Target, the JmjC domain of lysine-specific demethylase rbr-2 from Caenorhabditis briggsae: QYANHAWNLNNMPVLSESVLSYFNTGISGMMVPWVYVGMCFSTFCWHTEDHWTYSVNYNHFGERKIWYGVGGDDAEKFEEALKRLAPGLTGRQRDLFHHMTTAANPSLLRSLGVPIYSVHQNAGEFVITFPRAYHAGYNEGLNFAEAVNFAPIDWLAKGRECVQSYS

Starting design, an 85-residue minibinder: RRRRRRRRLRNYALQIQTVKNDDGEDVLRLRVKDEDGRPVRPRAVVIKPGDDDIDFESDEDDDFVDATDDELPNAVFILIRALDD

A model of the two together, with the target as the first chain:
Amino acid sequence: QYANHAWNLNNMPVLSESVLSYFNTGISGMMVPWVYVGMCFSTFCWHTEDHWTYSVNYNHFGERKIWYGVGGDDAEKFEEALKRLAPGLTGRQRDLFHHMTTAANPSLLRSLGVPIYSVHQNAGEFVITFPRAYHAGYNEGLNFAEAVNFAPIDWLAKGRECVQSYS
Amino acid sequence: RRRRRRRRLRNYALQIQTVKNDDGEDVLRLRVKDEDGRPVRPRAVVIKPGDDDIDFESDEDDDFVDATDDELPNAVFILIRALDD
């Protein structure tokens, strides 16, 4: 519960103490960092970033954050694997897909051929995720992290694909 | 003791810039600065699609390589550490 809770500190004044507040990309984007407080075994579910942007996450202090990820070019393999895990039917399809993204573990997905990689983020380290790259993970204990999405010029091709995929 | 807040948090700043490479293409470069605004050599591990080692667990600084002014490669993850020499 706490793991998925972003601290929105009422648009704190600034960001002068934020390590992620400086981007010189020339693209307007999601420039407001979020603070995440992790707790032991709290998790974040499989997802891509809105608009398939990059993200960067800095673990300020505390216990490790464990990441699982799929390269952006393998996003369709990930999605096909989730469909195979679904009961193949309908019913509550919207709820089912959401449930599968929260329940699918990396070992099961790997067994279905999804090329999943893992990395362990210590305090003092940044993790960058890539456009349309699905990722998930968990915290080994209490930690404090800061993250922001960004959309530099090399993202534009992915951004166009993301818009076209909305139907 | 007066060491309390001066080293409590390592407030490194990550700067991401769009620059032109030698071929004239727009690419991203990473720079890290310390609390005084001085450049710090970023050390990175790049996890690429197709790598044999799918579960990266680095216990040693030797696993990280200097990424100063590197172009941002296409990857699954980039793990960046800003360490003093």
């Amino acid at each position: 519960q706490y793991a998925n809770h972003a601290w929105n500190l009422n648009n704190m004044p600034v960001l002068s103490e934020s390590v992620l507040s400086y981007f010189n990309t020339g693209i307007s984007g999601m420039m407001v960092p979020w603070v995440y407080v992790g707790m032991c075994f709290s998790t974040f579910c499989w997802h891509t970033e809105d608009h398939w942007t990059y993200s960067v996450n800095y673990n300020h202090f505390g216990e490790r954050k464990i990441w699982y990820g799929v390269g952006g070019d393998d996003a369709e393999k990930f999605e096909e694997a989730l469909k195979r895990l679904a009961p193949g039917l309908t019913g509550r399809q919207r709820d089912l897909f959401h449930h599968m993204t929260t329940a699918a573990n990396p070992s099961l997905l790997r067994s279905l051929g999804v090329p999943i990689y893992s990395v362990h983020q210590n305090a003092g380290e940044f993790v960058i995720t890539f456009p349309r790259a699905y990722h998930a993970g968990y915290n080994e204990g209490l930690n404090f992290a800061e993250a922001v999405n960004f959309a530099p010029i090399d993202w534009l091709a992915k951004g166009r694909e993301c818009v076209q995929s909305y139907s | 003791r007066r060491r309390r807040r001066r080293r409590r948090l390592r407030n490194y700043a990550l700067q991401i810039q769009t620059v032109k490479n030698d071929d004239g293409e727009d690419v991203l470069r990473l720079r890290v600065k310390d609390e005084d605004g001085r450049p710090v050599r970023p050390r990175a591990v790049v996890i690429k699609p197709g790598d044999d080692d799918i579960d990266f667990e680095s216990d040693e600084d030797d696993d990280f390589v200097d990424a100063t002014d590197d172009e941002l490669p296409n990857a699954v993850f980039i793990l960046i550490r800003a360490l003093d020499d």

The site is mostly strands, including target residues 20–23, 67–70, 117–121 and 124–130, with many hydrophobic side chains and the acids E125 and D154. All structures and outcomes here are computed predictions; no affinity has been measured. Every edit is to the binder, and each design is compared with the working design, the best so far.

What does L14F/D55L/L79Y do? Binder L14 pairs backbones with target V19 and touches F126, D55 forms a salt bridge with target R110, and L79 rests against target V119, Q121 and E125.

Result: Predicted affinity falls sharply. F14 reaches target V56, F126 and I128 but loses its backbone bond, L55 loses contact, and Y79 hydrogen-bonds to target E125. The lost polar bonds may outweigh these gains.

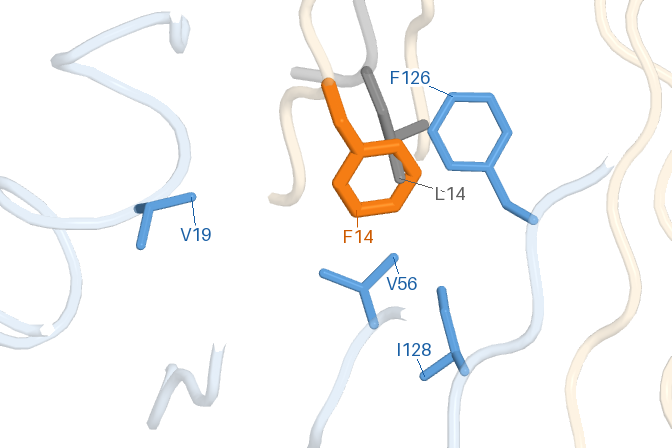
L14F (old side chain gray, new orange) with target V19, V56, F126 and I128 (blue). These views use one predicted model apiece and draw its polar contacts as dashes; a bond that most other predictions lack is treated as absent in the text.

What about A13V/F56T? Binder A13 grazes target V19, and F56 pairs backbones with target S118.

Result: Predicted affinity holds steady. V13 remains peripheral and T56 gives up the pairing, suggesting that this bond is dispensable.

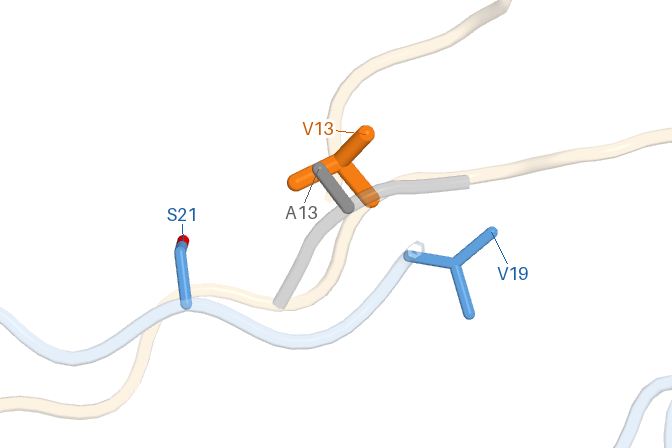
A13V with target V19 and S21.

How does L28Y/D51E fare? Binder L28 lies against target P152, while D51 brushes target Y117.

Result: There is little change in predicted affinity. Y28 meets target Y54 and hydrogen-bonds to D154, while E51 makes no lasting contact. An added hydrogen bond need not help, perhaps because it replaces bonds to water.

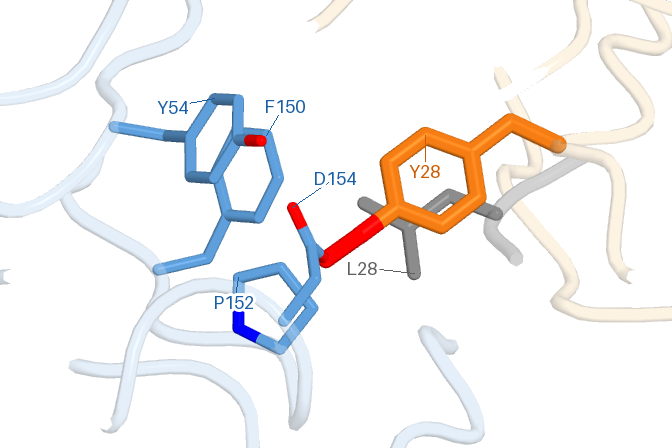
L28Y with target Y54, P152 and D154.

What happens with L14F/P49L/N74Q? Binder L14 contacts target V19 and F126; in loops, P49 skims target Y117, and N74 skims target D73 and F130.

Result: Predicted affinity stays about level. The binder repositions, with F14 against target V56, F126 and F150 and both loop residues disengaged. Since F14 is tolerated here, D55L or L79Y becomes the likelier cause of the first design's loss.

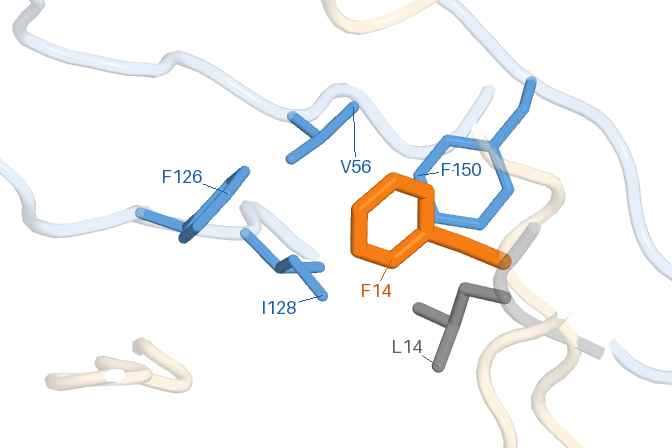
L14F with target V56, F126, I128 and F150, the old binder overlaid on the new pose.

And A75L/L79A? Binder A75 touches target F130, and L79 covers target V119, Q121 and E125.

Result: Predicted affinity falls. L75 keeps its partner, but A79 only grazes the target. Alanine is probably too short to cover the same surface, though the edits are not separated.

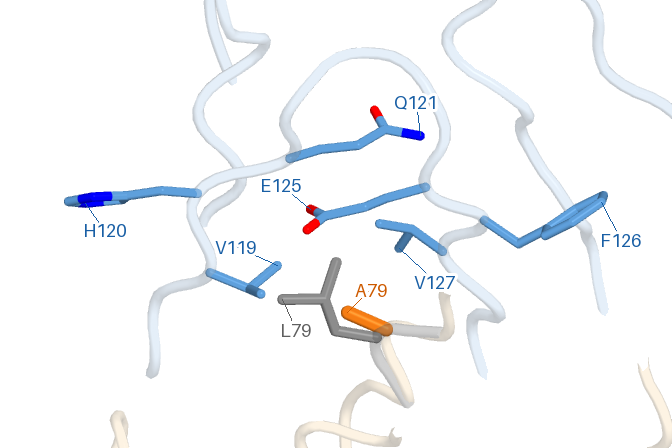
L79A with target V119, Q121 and E125.

What comes of F56R/I80K? Both binder residues pair backbones with the target, F56 with S118 and I80 with F126; the I80 side chain also meets target F126 and I128.

Result: A steep fall in predicted affinity follows. The binder moves, R56 loses contact, and K80 trades the pairing and hydrophobic contacts for a salt bridge to target E125. Since losing the bond at 56 was tolerated earlier, lysine at 80 is the stronger suspect.

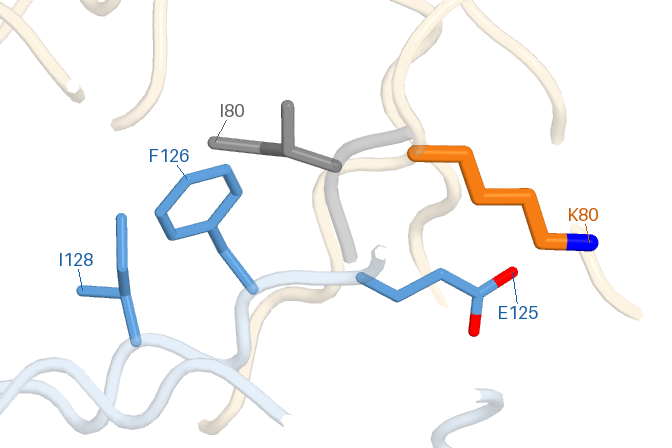
I80K with target E125, F126 and I128.

What does L9Y/L30V/I80N bring? Binder L9 touches target F61, L30 lightly meets target I128, and I80 sits against target F126 and I128.

Result: Predicted affinity falls steeply, and the binder cannot be placed reliably. Polar asparagine plausibly suits the hydrophobic patch at 80 poorly, although the other edits may contribute.

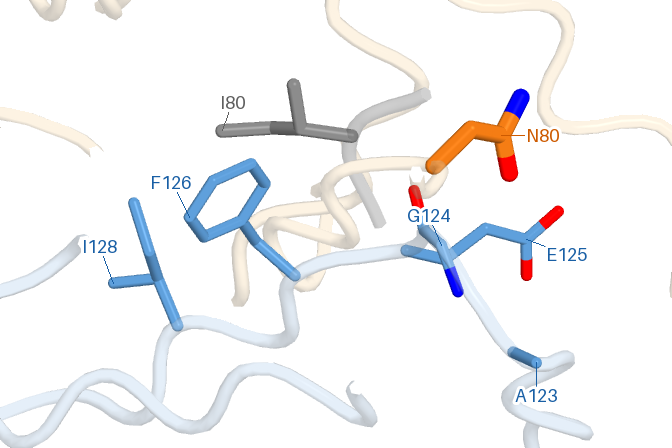
I80N with target E125, F126 and I128, overlaid on the earlier pose.

How about L28D/L72F/R81Y? Binder L28 contacts target P152, L72 contacts target F130, and R81 forms a salt bridge with target E125.

Result: Predicted affinity falls a long way. F72 adds contacts with target Y54 and I128, but D28 lies near the like-charged target D154 and Y81 cannot keep the salt bridge. Poorer charge matching is a likely explanation.

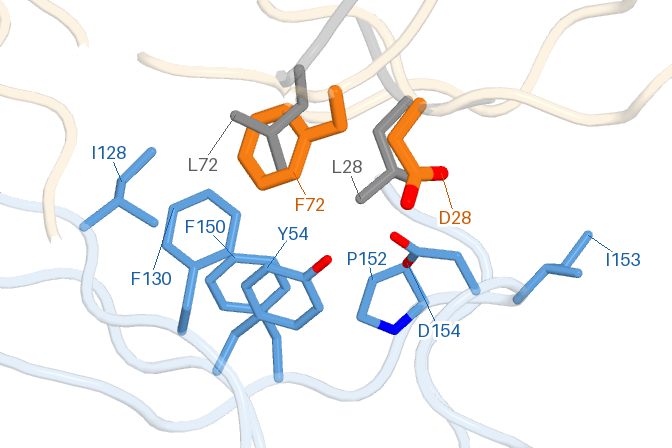
L72F and L28D with target Y54, I128, F130, P152 and D154.

Where does Q15L/I80V lead? Binder Q15 has no lasting target contact, while I80 pairs with target F126 and touches I128.

Result: Predicted affinity rises, and this becomes the working design. L15 settles against target Y22 and F23, and V80 keeps its backbone bond and side-chain contact with target F126. The gain may come from covering those aromatic rings while keeping a strand-friendly hydrophobic residue at 80, but neither edit is tested alone.

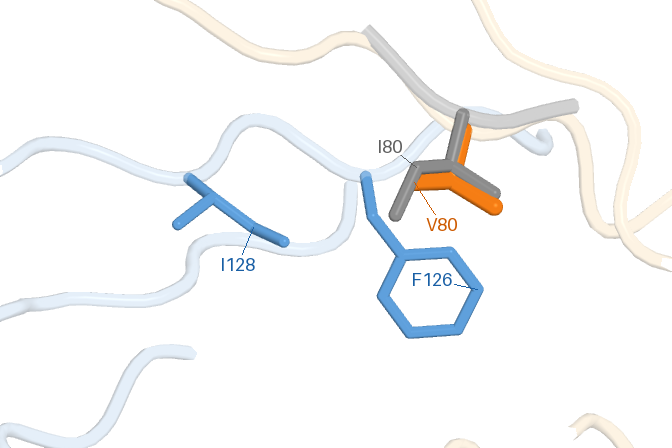
I80V with target F126 and I128.

What does T18D/K33F do to this working design? Binder T18 lies against target P152 and D154, and K33 is out of contact.

Result: Predicted affinity falls. D18 hydrogen-bonds to target Y22 but brings negative charge close to target D154, while F33 stays off the interface. As with D28, repulsion is a plausible cost.

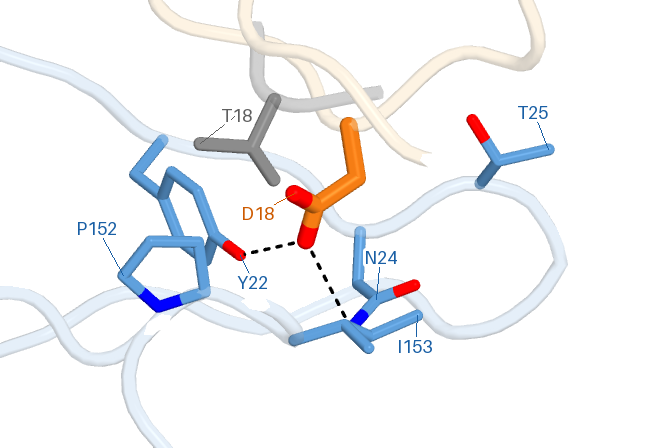
T18D with target Y22 and P152, the old binder overlaid on the new pose.

What about Y12R/F64L? Both binder residues sit in loops, Y12 brushing target V19 and F64 brushing target E125.

Result: The fall in predicted affinity is large. R12 still grazes target V19 and L64 loses contact, changes too small to explain it. The rings might support the binder's own fold.

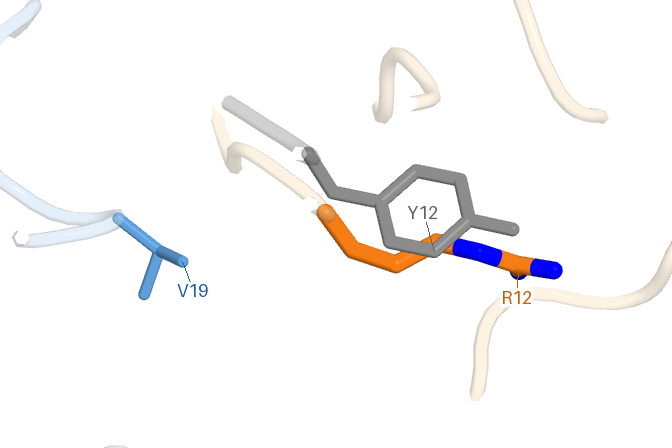
Y12R with target V19.

How does S58Q/I78W/V80H fare? Binder S58 hydrogen-bonds to target H120, N122 and E125; I78 and V80 pair backbones with target I128 and F126, respectively.

Result: Predicted affinity falls sharply, with no dependable model of the complex. Bulky rings at 78 and 80 could keep the strands apart, and glutamine may not reproduce serine's bonds.

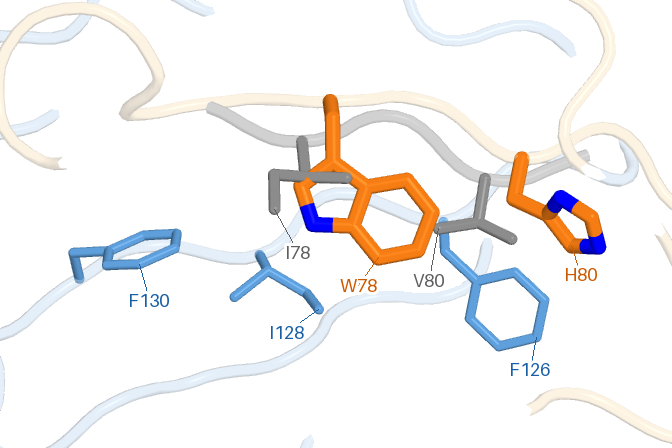
V80H and I78W with target F126, I128 and F130.

What happens with N11T/L72R/V76I? Binder N11 and L72 make no lasting contact in the working design, while V76 touches target G69, V70 and Y117.

Result: Predicted affinity rises, making this the working design. I76 also reaches target G71 and pairs backbones with F130; T11 only skims the target and R72 stays clear. Binder L14 and I16 gain backbone bonds to target S21, while I54 loses its contacts. Longer strand pairing probably helps, though no single edit can be credited.

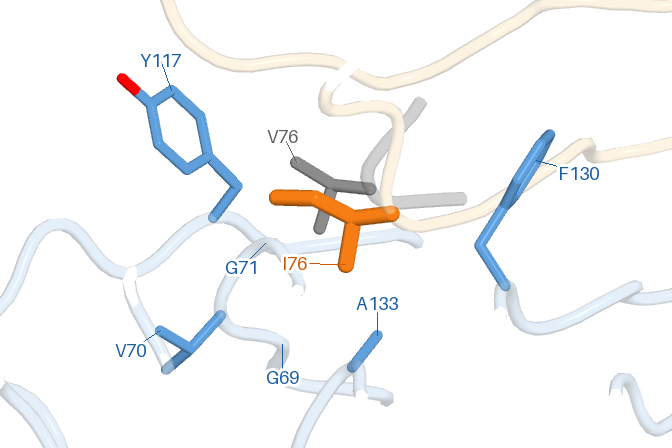
V76I with target G69, V70, G71, Y117 and F130.

And L14D/Q17N/I76T? Binder L14 pairs with target V19 and S21 and touches F126, Q17 rests on target F23, and I76 spans target G69–G71 and Y117.

Result: Predicted affinity falls heavily. The binder shifts and both D14 and N17 disengage; T76 hydrogen-bonds to the target G71 backbone but leaves Y117. Aspartate and asparagine favor strands poorly, which, with the lost hydrophobic contacts, may undo the pairing.

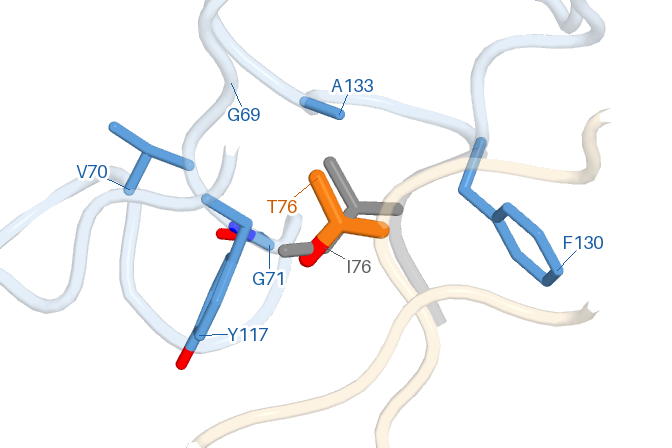
I76T with target G69, V70, G71 and Y117.

What comes of I78P/L79I? Binder I78 pairs with target I128 and touches F130, and L79 contacts target V119 and E125.

Result: No reliable placement emerges, and predicted affinity falls steeply. Proline lacks the backbone NH used in strand pairing, making it a likelier cause than the conservative edit at 79.

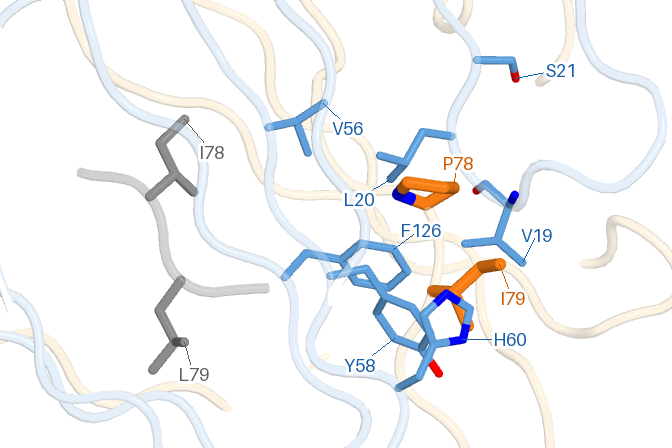
L79I and I78P overlaid on the earlier pose, with target V19, S21, V56 and F126 drawn.

How about I76V/F77Y? Binder I76 lies along target G69–G71 and Y117, while F77 nestles among target W67, Y68, G69, V119, V127, T129 and H135.

Result: Predicted affinity falls sharply. Y77 keeps those neighbors and hydrogen-bonds to the backbone of target Y68 and G69, but V76 leaves target G71, and the binder shifts and loses its pairing with target S21. The pocket may accommodate a hydroxyl poorly, although the return to valine could also matter.

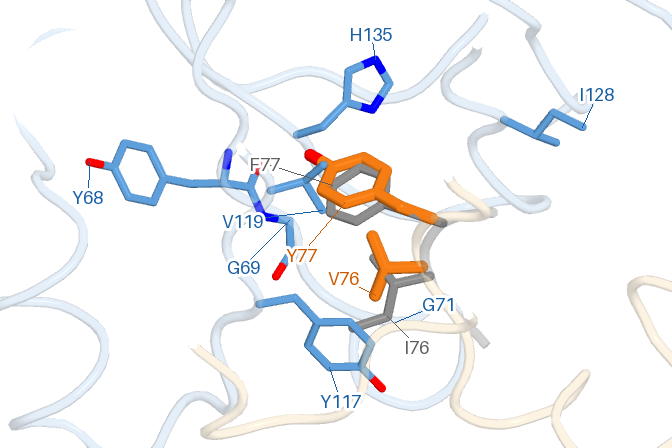
F77Y and I76V with target Y68, G69, G71, Y117, V119 and H135.

What does R8Y/L14N/Q17W bring? Binder R8 is out of contact, L14 meets target V19, S21 and F126, and Q17 touches target F23.

Result: Predicted affinity falls far, and the binder's position is uncertain. Like aspartate, asparagine at 14 probably serves poorly against target F126, though the two new rings may share the blame.

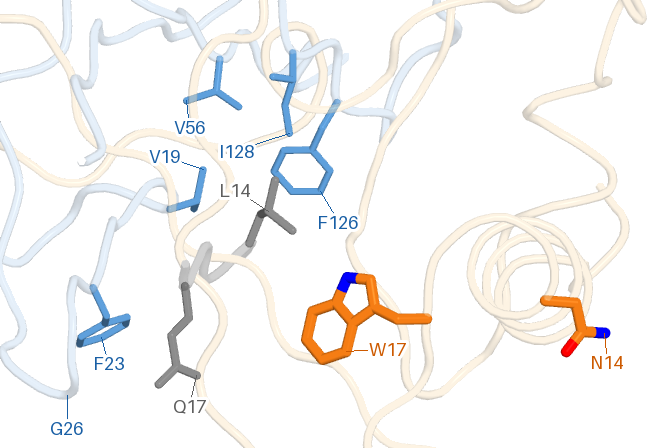
L14N and Q17W with target V19, F23 and F126, overlaid on the earlier pose.

What happens with L14W/A75W/I78M? Binder L14 sits against target F126, A75 against target F130, and I78 against target I128 and F130.

Result: Again predicted affinity falls steeply, without a trustworthy complex. The tryptophans may be too bulky, and methionine lacks isoleucine's strand-favoring branch; their effects cannot be separated.

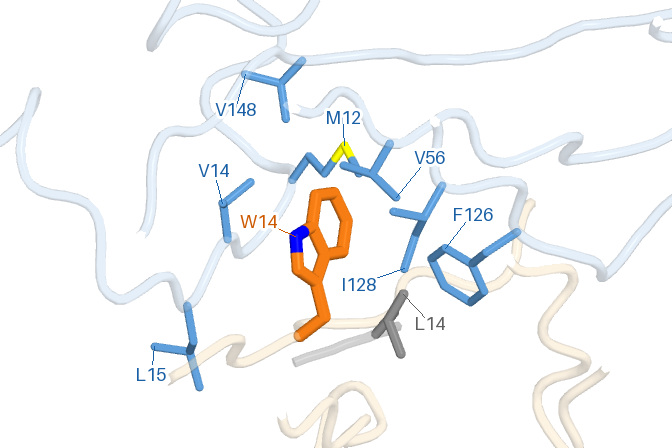
L14W with target V56, F126 and I128.

The best design overall carries N11T/Q15L/L72R/V76I/I80V. Its predicted affinity is far above the starting design's, and its interface is modelled with confidence.

Final sequence: RRRRRRRRLRTYALLIQTVKNDDGEDVLRLRVKDEDGRPVRPRAVVIKPGDDDIDFESDEDDDFVDATDDERPNAIFILVRALDD

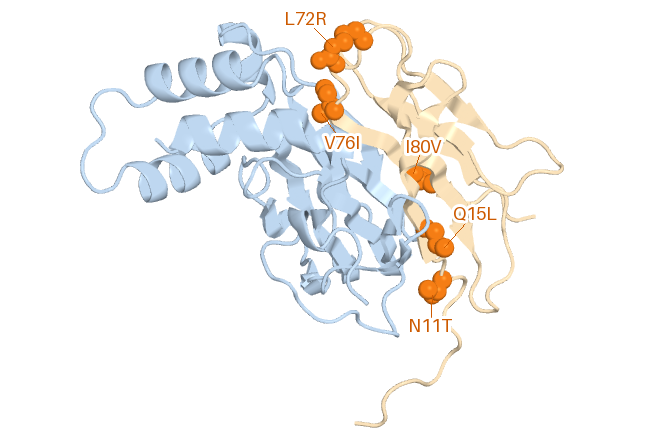
The final complex, with the target pale blue, the binder pale orange and side chains that differ from the start as orange spheres.

So what does this target want? The predictions favor a binder that pairs with two of its strands: binder I76, I78 and V80 with target F130, I128 and F126, and binder L14 and I16 with target V19, S21 and F23. Branched hydrophobic side chains suit these positions, with phenylalanine tolerated at 14 in one combination. Binder F77 fills the pocket around target W67, V119 and V127, and leucine at 79 covers target V119 and E125. Leucine at 15 accompanies a gain, although it is not among the final model's main contacts.

The predictions disfavor polar or charged residues at binder 14 and 80, proline at 78, tryptophan along the paired strands, and acids near target D154. Designs that replace binder F77, L79, or Y12 and F64 together also fare worse. Because edits come in groups, these preferences are inferences, but repeatedly a new side-chain hydrogen bond or salt bridge fails to make up for lost strand pairing and hydrophobic fit.